Designing an antibody Fv against a putative transcriptional regulator from Waddlia chondrophila

Target sequence: MTLKKKKDPILVDFAAKVRNMRHSIPLTQEQLAERAGFHVNYIGGIERAERNPSLTSLCSLSKALGCPLKELLPKI

Starting Fv, numbered sequentially along each chain: VH: EVQLLESGGGLVQPGGSLRLSCAASGFTFSKHRMSWVRQAPGKGLEWVSAIWPGSGSTYYADSVKGRFTISRDNSKNTLYLQMNSLRAEDTAVYYCAKSVEYGRRFDFWGQGTLVTVSS VL: DIQMTQSPSSLSASVGDRVTITCRASQSILKMLNWYQQKPGKAPKLLIYAASRLQSGVPSRFSGSGSGTDFTLTISSLQPEDFATYYCQQFYSFPWTFGQGTKVEIK

This is the structural model for those sequences.
């Protein structure tokens, strides 16, 4: 039996929103990371839905993207 | 074809109230951040308020905070601005402005509606 | 708040002239700046976004440049229909703010 882990749909939706907003501004992943106070690899991991950021990381990302935090959150 | 049509402007006394509406068509209204931008006669542009499409979160310029309320009804494709405690300095043409999806630019503007606050 | 200061406040130029309008931000805004054109009695129209990106349908004689605090809108060969007031607008942080405008008059 394969025990493959599927990416969490919440993280997939979040990743898409972050990427779409970043592209529309536009910012590079490096520029977004710098604004948010993260390493660029962390932004990359977020946009690949590989990371589940903490509340404080979400707040920093919201500020760096210039959007309300609720706008980044998926509808549940 | 994108269309934004403002209405509800008029003459009002200081301290009075008005409700502006903006009827939207030609795009998926529910996916776009909407804003009000005003221009006093002979003056420049001043951003007033914005409302996000998903969360409905709102932002206001300091000059109107506490007096104006932006809202939207996605089922009616309509943006609103409730203006209370109006002052002479609120006299302006009020524009409804649409942002591109996810973007930070106003790609379409309505024709504007005039609000005059005078005794 | 981020203040946007345009220069000049007005200018007169002839058809065919190269026109340059500048916009200075009170702090770095990266490339988070838009340019709008407004003709008398009309709503503003988006020309340039993100400092240098030309909006669809806008003639190629319009261009934008700059980063940080200093930005430039250039009209390479002024046409009669370019008589208008031009506004820069920052979208780096709320409140979003506009420059005071630059009126371009055709001689």
């Amino acid at each position: 039996m394969t025990l493959k882990k599927k990416k969490d749909p919440i993280l997939v939706d979040f990743a898409a929103k972050v990427r779409n907003m970043r592209h529309s501004i536009p910012l590079t992943q490096e520029q977004l990371a710098e604004r948010a106070g993260f390493h660029v690899n962390y932004i990359g991991g977020i946009e690949r839905a590989e990371r589940n950021p903490s509340l404080t990381s979400l707040c920093s990302l919201s500020k760096a993207l210039g959007c309300p935090l609720k706008e980044l959150l998926p509808k549940i | 074809e994108v269309q934004l049509l403002e209405s509800g402007g008029g003459l009002v006394q200081p301290g009075g109230s008005l409700r502006l509406s903006c009827a939207a068509s030609g795009f998926t209204f529910s996916k776009h951040r909407m804003s009000w931008v005003r221009q006093a006669p002979g003056k420049g542009l001043e951003w007033v308020s914005a409302i996000w499409p998903g969360s409905g979160s709102t932002y206001y310029a300091d000059s109107v905070k506490g007096r104006f309320t932006i809202s939207r009804d996605n089922s009616k494709n309509t943006l609103y601005l409730q203006m209370n405690s109006l002052r002479a300095e609120d006299t302006a043409v009020y524009y409804c402005a649409k942002s591109v999806e996810y973007g930070r630019r106003f790609d379409f503007w309505g024709q504007g509606t005039l609000v005059t606050v005078s005794s | 708040d981020i203040q946007m200061t345009q220069s000049p406040s007005s200018l007169s130029a002839s058809v065919g002239d190269r026109v340059t309008i500048t916009c200075r931000a009170s702090q770095s805004i990266l490339k988070m700046l838009n340019w709008y054109q407004q003709k008398p009695g009309k709503a503003p129209k988006l020309l340039i976004y993100a400092a240098s990106r030309l909006q669809s349908g806008v003639p190629s004689r319009f261009s934008g440049s700059g980063s940080g605090t200093d930005f430039t809108l250039t009209i390479s060969s002024l046409q009669p229909e370019d008589f208008a007031t031009y506004y820069c607008q920052q979208f780096y942080s709320f409140p979003w703010t506009f420059g005071q405008g630059t009126k371009v008059e055709i001689k």

All structures and binding outcomes here are computed rather than measured.

What does changing VH glycine 56 to tyrosine do? Predicted binding stays about the same, so the starting design remains the incumbent, the best so far. Neither residue makes steady contact with the target from this spot in CDR-H2, so the added ring appears to have nothing to engage.

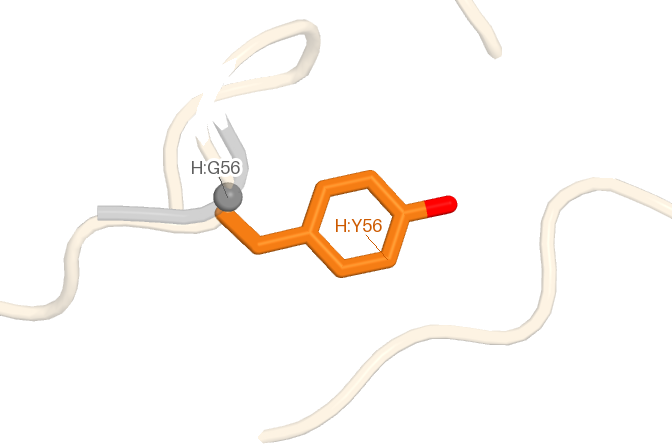
VH glycine 56 to tyrosine, with no target residue near enough to draw; close-ups show the old side chain in gray, the new in orange and target residues in blue. Only one of the repeated predictions is pictured each time, with dashes for its possible hydrogen bonds; some don't hold up in repeat predictions, and the text doesn't count them.

What about VL leucine 30 to tryptophan together with VL tyrosine 92 to glutamate? The pair is predicted to strengthen binding greatly and is carried forward. In CDR-L1, Leu30 rests only against the target's Arg35, whereas the broad Trp30 ring also covers Gln31 and Glu34 on the same helix. In CDR-L3, Tyr92 touches and hydrogen-bonds to Arg35, while Glu92 forms a salt bridge with it. Wider coverage and charge pairing could both help, but this trial cannot separate them.

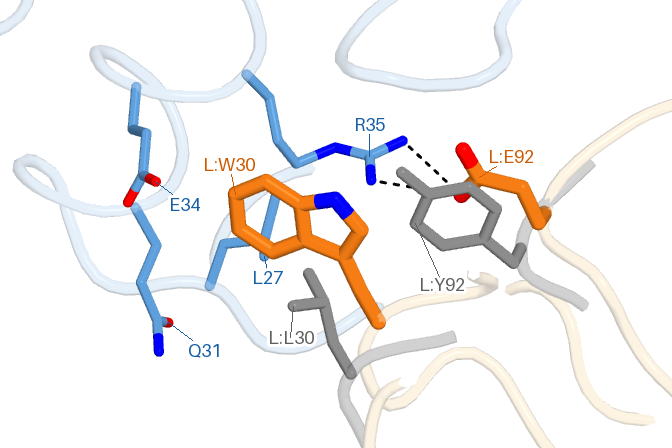
VL leucine 30 to tryptophan and tyrosine 92 to glutamate, with the target's Gln31, Glu34 and Arg35.

How does VH glycine 54 to asparagine fare? It is predicted to strengthen binding, and this variant becomes the incumbent. Gly54 in CDR-H2 offers the target's Glu71 only a backbone hydrogen bond. Asn54 keeps that, lies against Glu71 and hydrogen-bonds to it through the side chain, while its backbone also bonds to the target's Lys75. An amide is a good donor for a carboxylate, which probably explains the gain, although neighboring hydrogen bonds rearrange too.

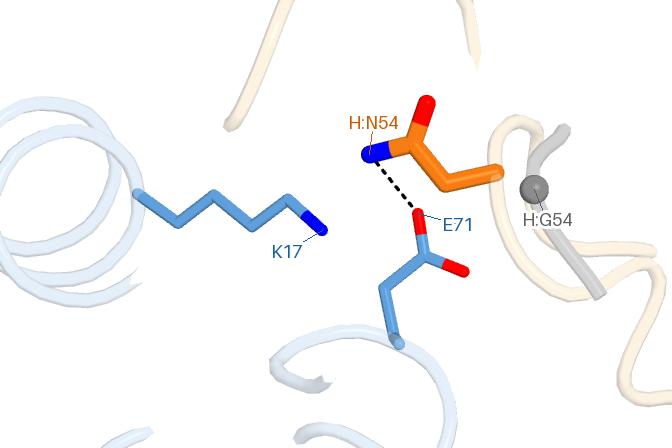
VH glycine 54 to asparagine, with the target's Lys17 and Glu71.

What follows from VH serine 55 to aspartate, VH glycine 56 to leucine and VL phenylalanine 91 to alanine? Together they are predicted to weaken binding and are dropped. The Ser55 hydroxyl hydrogen-bonds to the target's Glu71, but Asp55 loses that bond and puts a negative charge beside the carboxylate. Leu56, like the glycine, only grazes Glu71, and Ala91 gives up a faint contact with the target's Ile25. Repulsion is a plausible cause, though it is not tested alone.

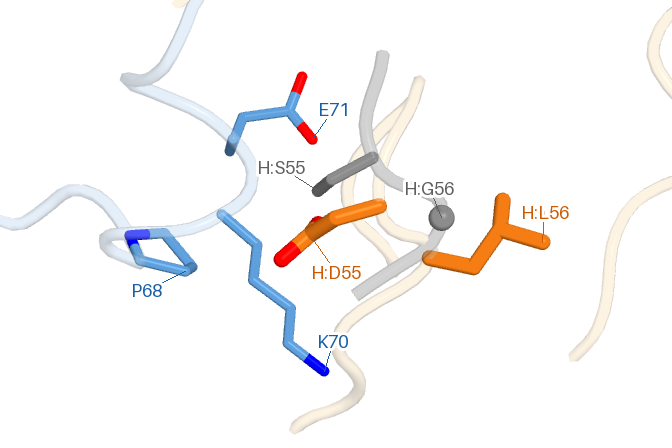
VH serine 55 to aspartate and glycine 56 to leucine, with the target's Pro68, Lys70 and Glu71.

Suppose the substitutions are VH asparagine 54 to isoleucine and VL tryptophan 30 to leucine: what then? They are predicted to weaken binding sharply, and the incumbent stands. Ile54 sits against the target's Lys70 and Glu71 and keeps the backbone bond to Glu71, but its side chain cannot donate a hydrogen bond. Leu30 only brushes the target's Leu27 and Arg35, leaving Gln31 and Glu34 uncovered. Either loss could contribute.

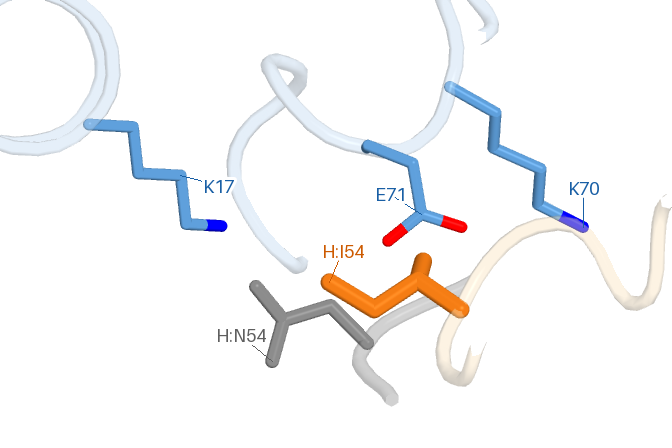
VH asparagine 54 to isoleucine, with the target's Lys17, Lys70 and Glu71.

What happens with VL glutamate 92 to tyrosine alone? This reversion is predicted to weaken binding greatly, so Glu92 stays. Tyr92 leans on the target's Arg35 and hydrogen-bonds to it through the backbone, but the salt bridge is gone. Since VL Trp30 is still present, the trial shows that the glutamate matters in its own right, most likely for its charge.

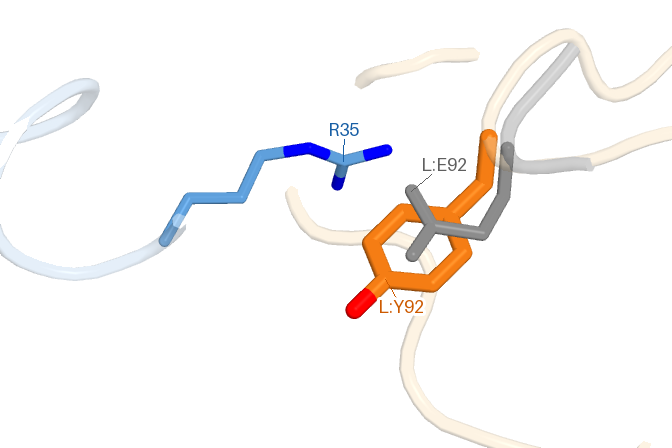
VL glutamate 92 to tyrosine, with the target's Arg35.

How do VH glutamate 101 to arginine, VH arginine 104 to histidine and VL arginine 53 to asparagine perform together? The set is predicted to strengthen binding, and all three enter the incumbent. In CDR-H3, His104 preserves the arginine's contact with the target's Ile25 and its hydrogen bond to the Leu65 backbone, and also lies against Gly66. VH position 101 bonds to the target's Ser24 through its backbone either way, and VL position 53 still just skims the target's Pro26. The compact ring may fit better, but these small differences do not settle which substitution helps.

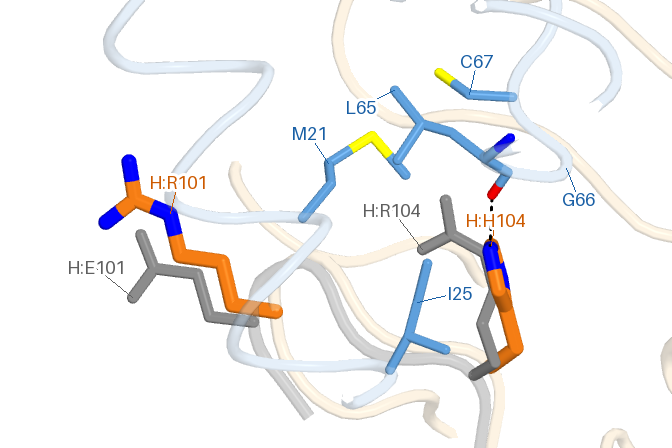
VH arginine 104 to histidine and glutamate 101 to arginine, with the target's Met21, Ile25, Leu65, Gly66 and Cys67.

What comes of VH tryptophan 52 to lysine with VH arginine 101 to leucine? Predicted binding weakens drastically, and the pair is discarded. No reliable binding geometry emerges, so the new contacts are unknown. In the incumbent, Trp52 spreads over the target's Gly66, Cys67, Pro68 and Glu71, a surface that a thin, charged lysine would probably cover poorly. Arg101 bonds through its backbone, which makes the tryptophan the likelier loss, though this is unproven.

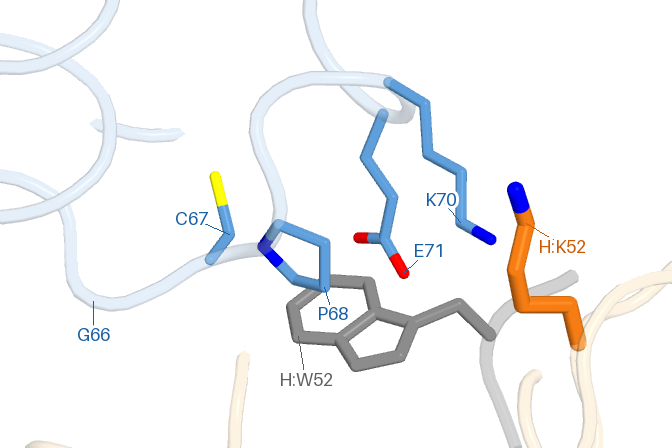
VH tryptophan 52 to lysine, with the target's Gly66, Cys67, Pro68, Lys70 and Glu71.

And VH asparagine 54 to isoleucine, VH histidine 104 to aspartate and VL glutamate 92 to tyrosine? These are predicted to weaken binding severely and are not kept. The variant cannot be placed on the target with confidence. It removes the amide that bonds to the target's Glu71, the ring against Ile25 and Gly66, and the charge paired with Arg35. The substitution at VL position 92 is already costly alone, so the trial says little about the others.

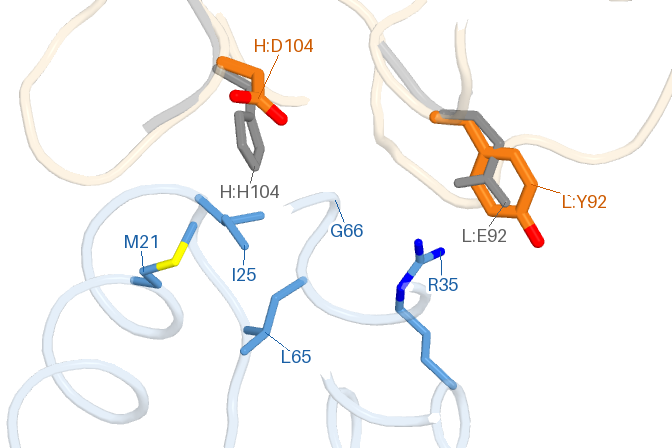
VL glutamate 92 to tyrosine and VH histidine 104 to aspartate, overlaid on the incumbent's pose, with the target's Met21, Ile25, Arg35, Leu65 and Gly66.

What is the effect of VL tryptophan 30 to glutamate with VL glutamate 92 to histidine? The pair is predicted to weaken binding by a wide margin, leaving the incumbent in place. Glu30 takes over the salt bridge to the target's Arg35, which His92 hardly reaches, but the tryptophan's contacts with Gln31 and Glu34 disappear. Apparently a salt bridge from another position cannot replace the ring and the acid together.

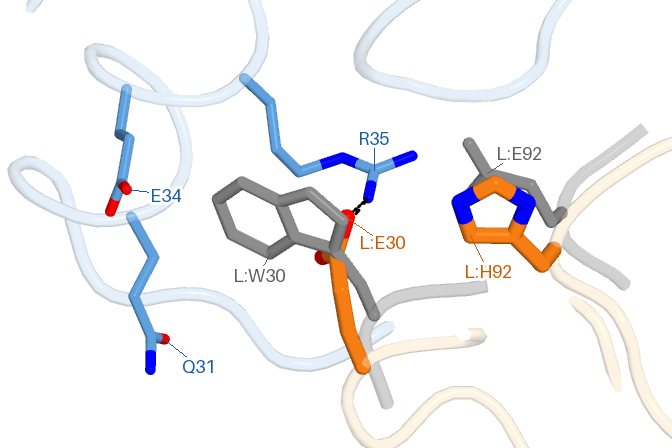
VL tryptophan 30 to glutamate and glutamate 92 to histidine, with the target's Gln31, Glu34 and Arg35.

Where do VH serine 57 to glutamine, VH tyrosine 102 to valine and VL phenylalanine 91 to leucine lead? They bring a large predicted weakening and are set aside. Gln57 meets the target's Pro68 as the serine does, and Leu91 loses a marginal touch on its Ile25. Val102 keeps the tyrosine's contacts with the target's Asn20 and Met21 but trades Lys17 for Ser24. Meanwhile VH Arg101, Gly103 and Arg105 lose their hydrogen bonds to Ser24. This suggests a disturbed CDR-H3, without showing which substitution is responsible.

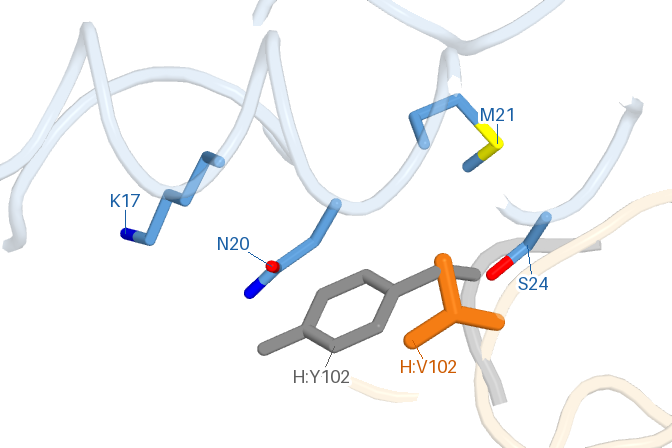
VH tyrosine 102 to valine, with the target's Lys17, Asn20, Met21 and Ser24.

What if the trial combines VH tryptophan 52 to glutamate, VH tyrosine 59 to isoleucine and VH tyrosine 102 to aspartate? Binding is predicted to weaken steeply, and none is retained. The modelled complex is too uncertain to read. The incumbent's Trp52 and Tyr59 both rest on the target's Pro68, and its Tyr102 on Lys17, Asn20 and Met21. All these rings go at once, and Glu52 might also repel the target's Glu71, so several explanations fit.

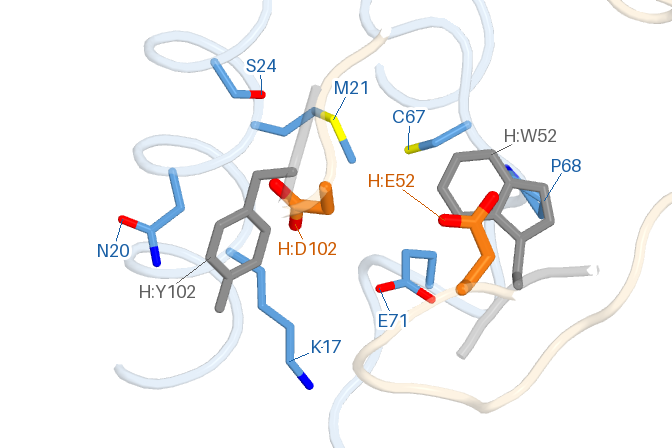
VH tyrosine 102 to aspartate and tryptophan 52 to glutamate, with target residues including Asn20, Met21, Pro68 and Glu71.

What does VH tyrosine 102 to phenylalanine do by itself? Predicted binding is essentially unchanged, and the incumbent keeps its tyrosine. Phe102 still lies on the target's Asn20 and Met21 but no longer reaches Lys17. The hydroxyl and that contact both seem dispensable.

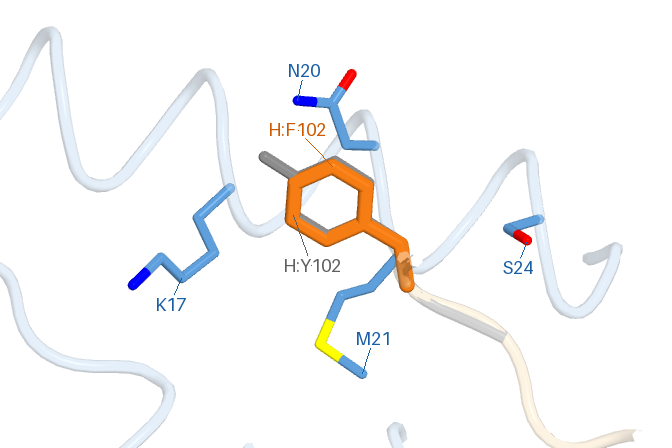
VH tyrosine 102 to phenylalanine, with the target's Lys17, Asn20, Met21 and Ser24.

How about VH asparagine 54 to tyrosine, VL methionine 32 to leucine and VL tyrosine 49 to leucine? This combination is predicted to weaken binding and goes no further. Tyr54 keeps the packing and backbone bond at the target's Glu71 but loses the side-chain hydrogen bond. Flexible Met32 settles against the target's Ile25, Leu27 and Arg35, whereas the shorter, branched Leu32 only grazes Ile25 and Arg35. Leu49, in the framework, keeps the contact with the target's Pro26. The first two substitutions are the likelier causes, though the bonds from CDR-H3 to the target's Ser24 also shift.

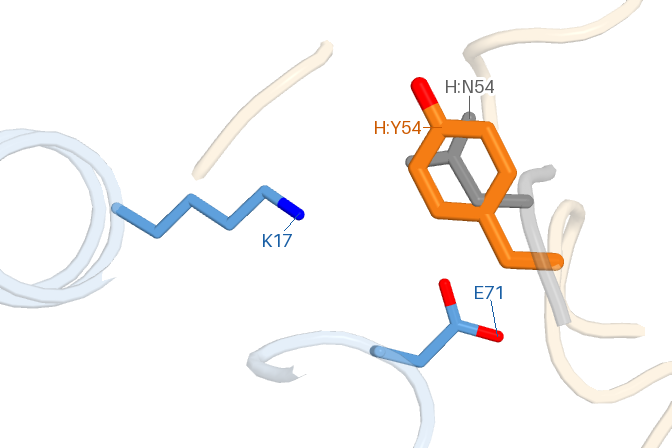
VH asparagine 54 to tyrosine, with the target's Lys17 and Glu71.

What is the result of VH tyrosine 102 to asparagine? Predicted binding holds about level, and the incumbent is unchanged. Asn102 drops the contact with the target's Lys17 but still meets Asn20 and Met21. A small polar residue does about as well as a ring here, so losing aromatic character at this position seems unlikely to explain the valine and aspartate trials.

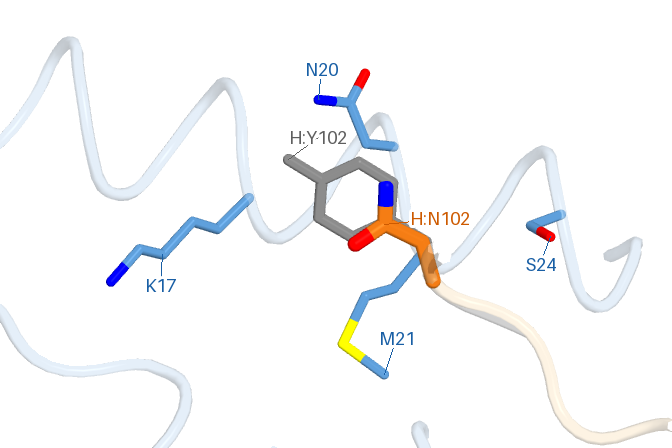
VH tyrosine 102 to asparagine, with the target's Lys17, Asn20, Met21 and Ser24.

What do VH tryptophan 52 to phenylalanine, VH serine 55 to threonine and VL phenylalanine 91 to arginine do together? They are predicted to weaken binding substantially and are left behind. The smaller Phe52 ring keeps the target's Pro68 and Glu71 but gives up Gly66 and Cys67, and neighboring VH Pro53 and Ser57 lose contact too. Thr55 preserves the serine's interactions. Arg91 replaces a slight touch on the target's Ile25 with a hydrogen bond to its backbone. Reduced coverage may be the cost, but so may a charge beside a hydrophobic residue.

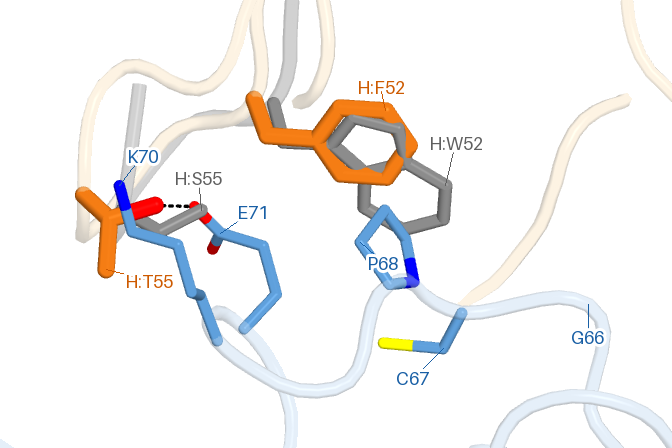
VH tryptophan 52 to phenylalanine and serine 55 to threonine, with the target's Gly66, Cys67, Pro68, Lys70 and Glu71.

How does VL glutamate 92 to lysine compare? It is predicted to weaken binding, so the glutamate remains. Lys92 cannot form the salt bridge and scarcely contacts the target's Arg35. Since neutral tyrosine also does poorly here, the missing attraction is a better shared explanation than repulsion.

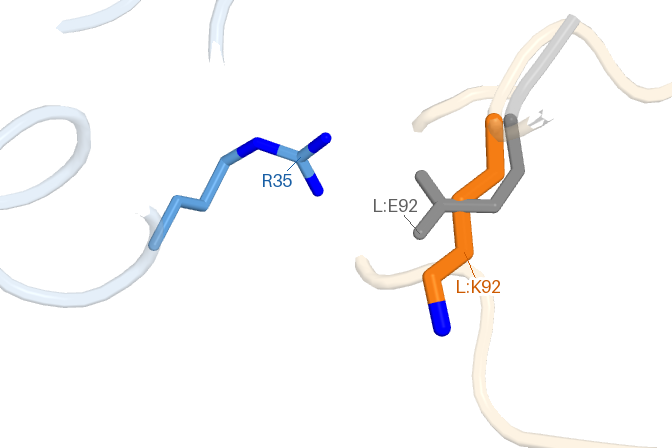
VL glutamate 92 to lysine, with the target's Arg35.

The best design overall carries VH Asn54, Arg101 and His104 with VL Trp30, Asn53 and Glu92. Its interface is modelled with confidence, and it is predicted to bind far more strongly than the start.

Final design: VH: EVQLLESGGGLVQPGGSLRLSCAASGFTFSKHRMSWVRQAPGKGLEWVSAIWPNSGSTYYADSVKGRFTISRDNSKNTLYLQMNSLRAEDTAVYYCAKSVRYGHRFDFWGQGTLVTVSS VL: DIQMTQSPSSLSASVGDRVTITCRASQSIWKMLNWYQQKPGKAPKLLIYAASNLQSGVPSRFSGSGSGTDFTLTISSLQPEDFATYYCQQFESFPWTFGQGTKVEIK

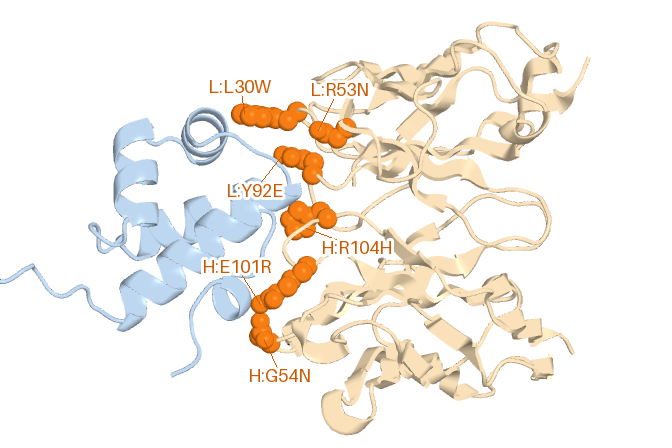
The final complex, with the target in pale blue, the binder in pale orange and side chains that differ from the start as orange spheres.

What does this target want from a binder? The predictions favor an acid at VL position 92 to pair with the target's Arg35, and a neutral hydrogen-bond donor, asparagine, at VH position 54 for its Glu71. Single substitutions support both. Combined trials more tentatively favor a hydroxyl at VH position 55, tryptophan at VH position 52 over the target's stretch from Gly66 to Pro68, and tryptophan at VL position 30 along the helix bearing Gln31, Glu34 and Arg35. They also favor keeping VL Met32 and VH His104 against the target's Ile25, and CDR-H3 hydrogen-bonded to its Ser24. VH position 56 tolerates tyrosine, and VH position 102 accepts phenylalanine or asparagine, without predicted gain. The predictions argue against removing the acid at VL position 92 and, less firmly, against shrinking either tryptophan, making VH position 54 hydrophobic or placing a negative charge beside the target's Glu71.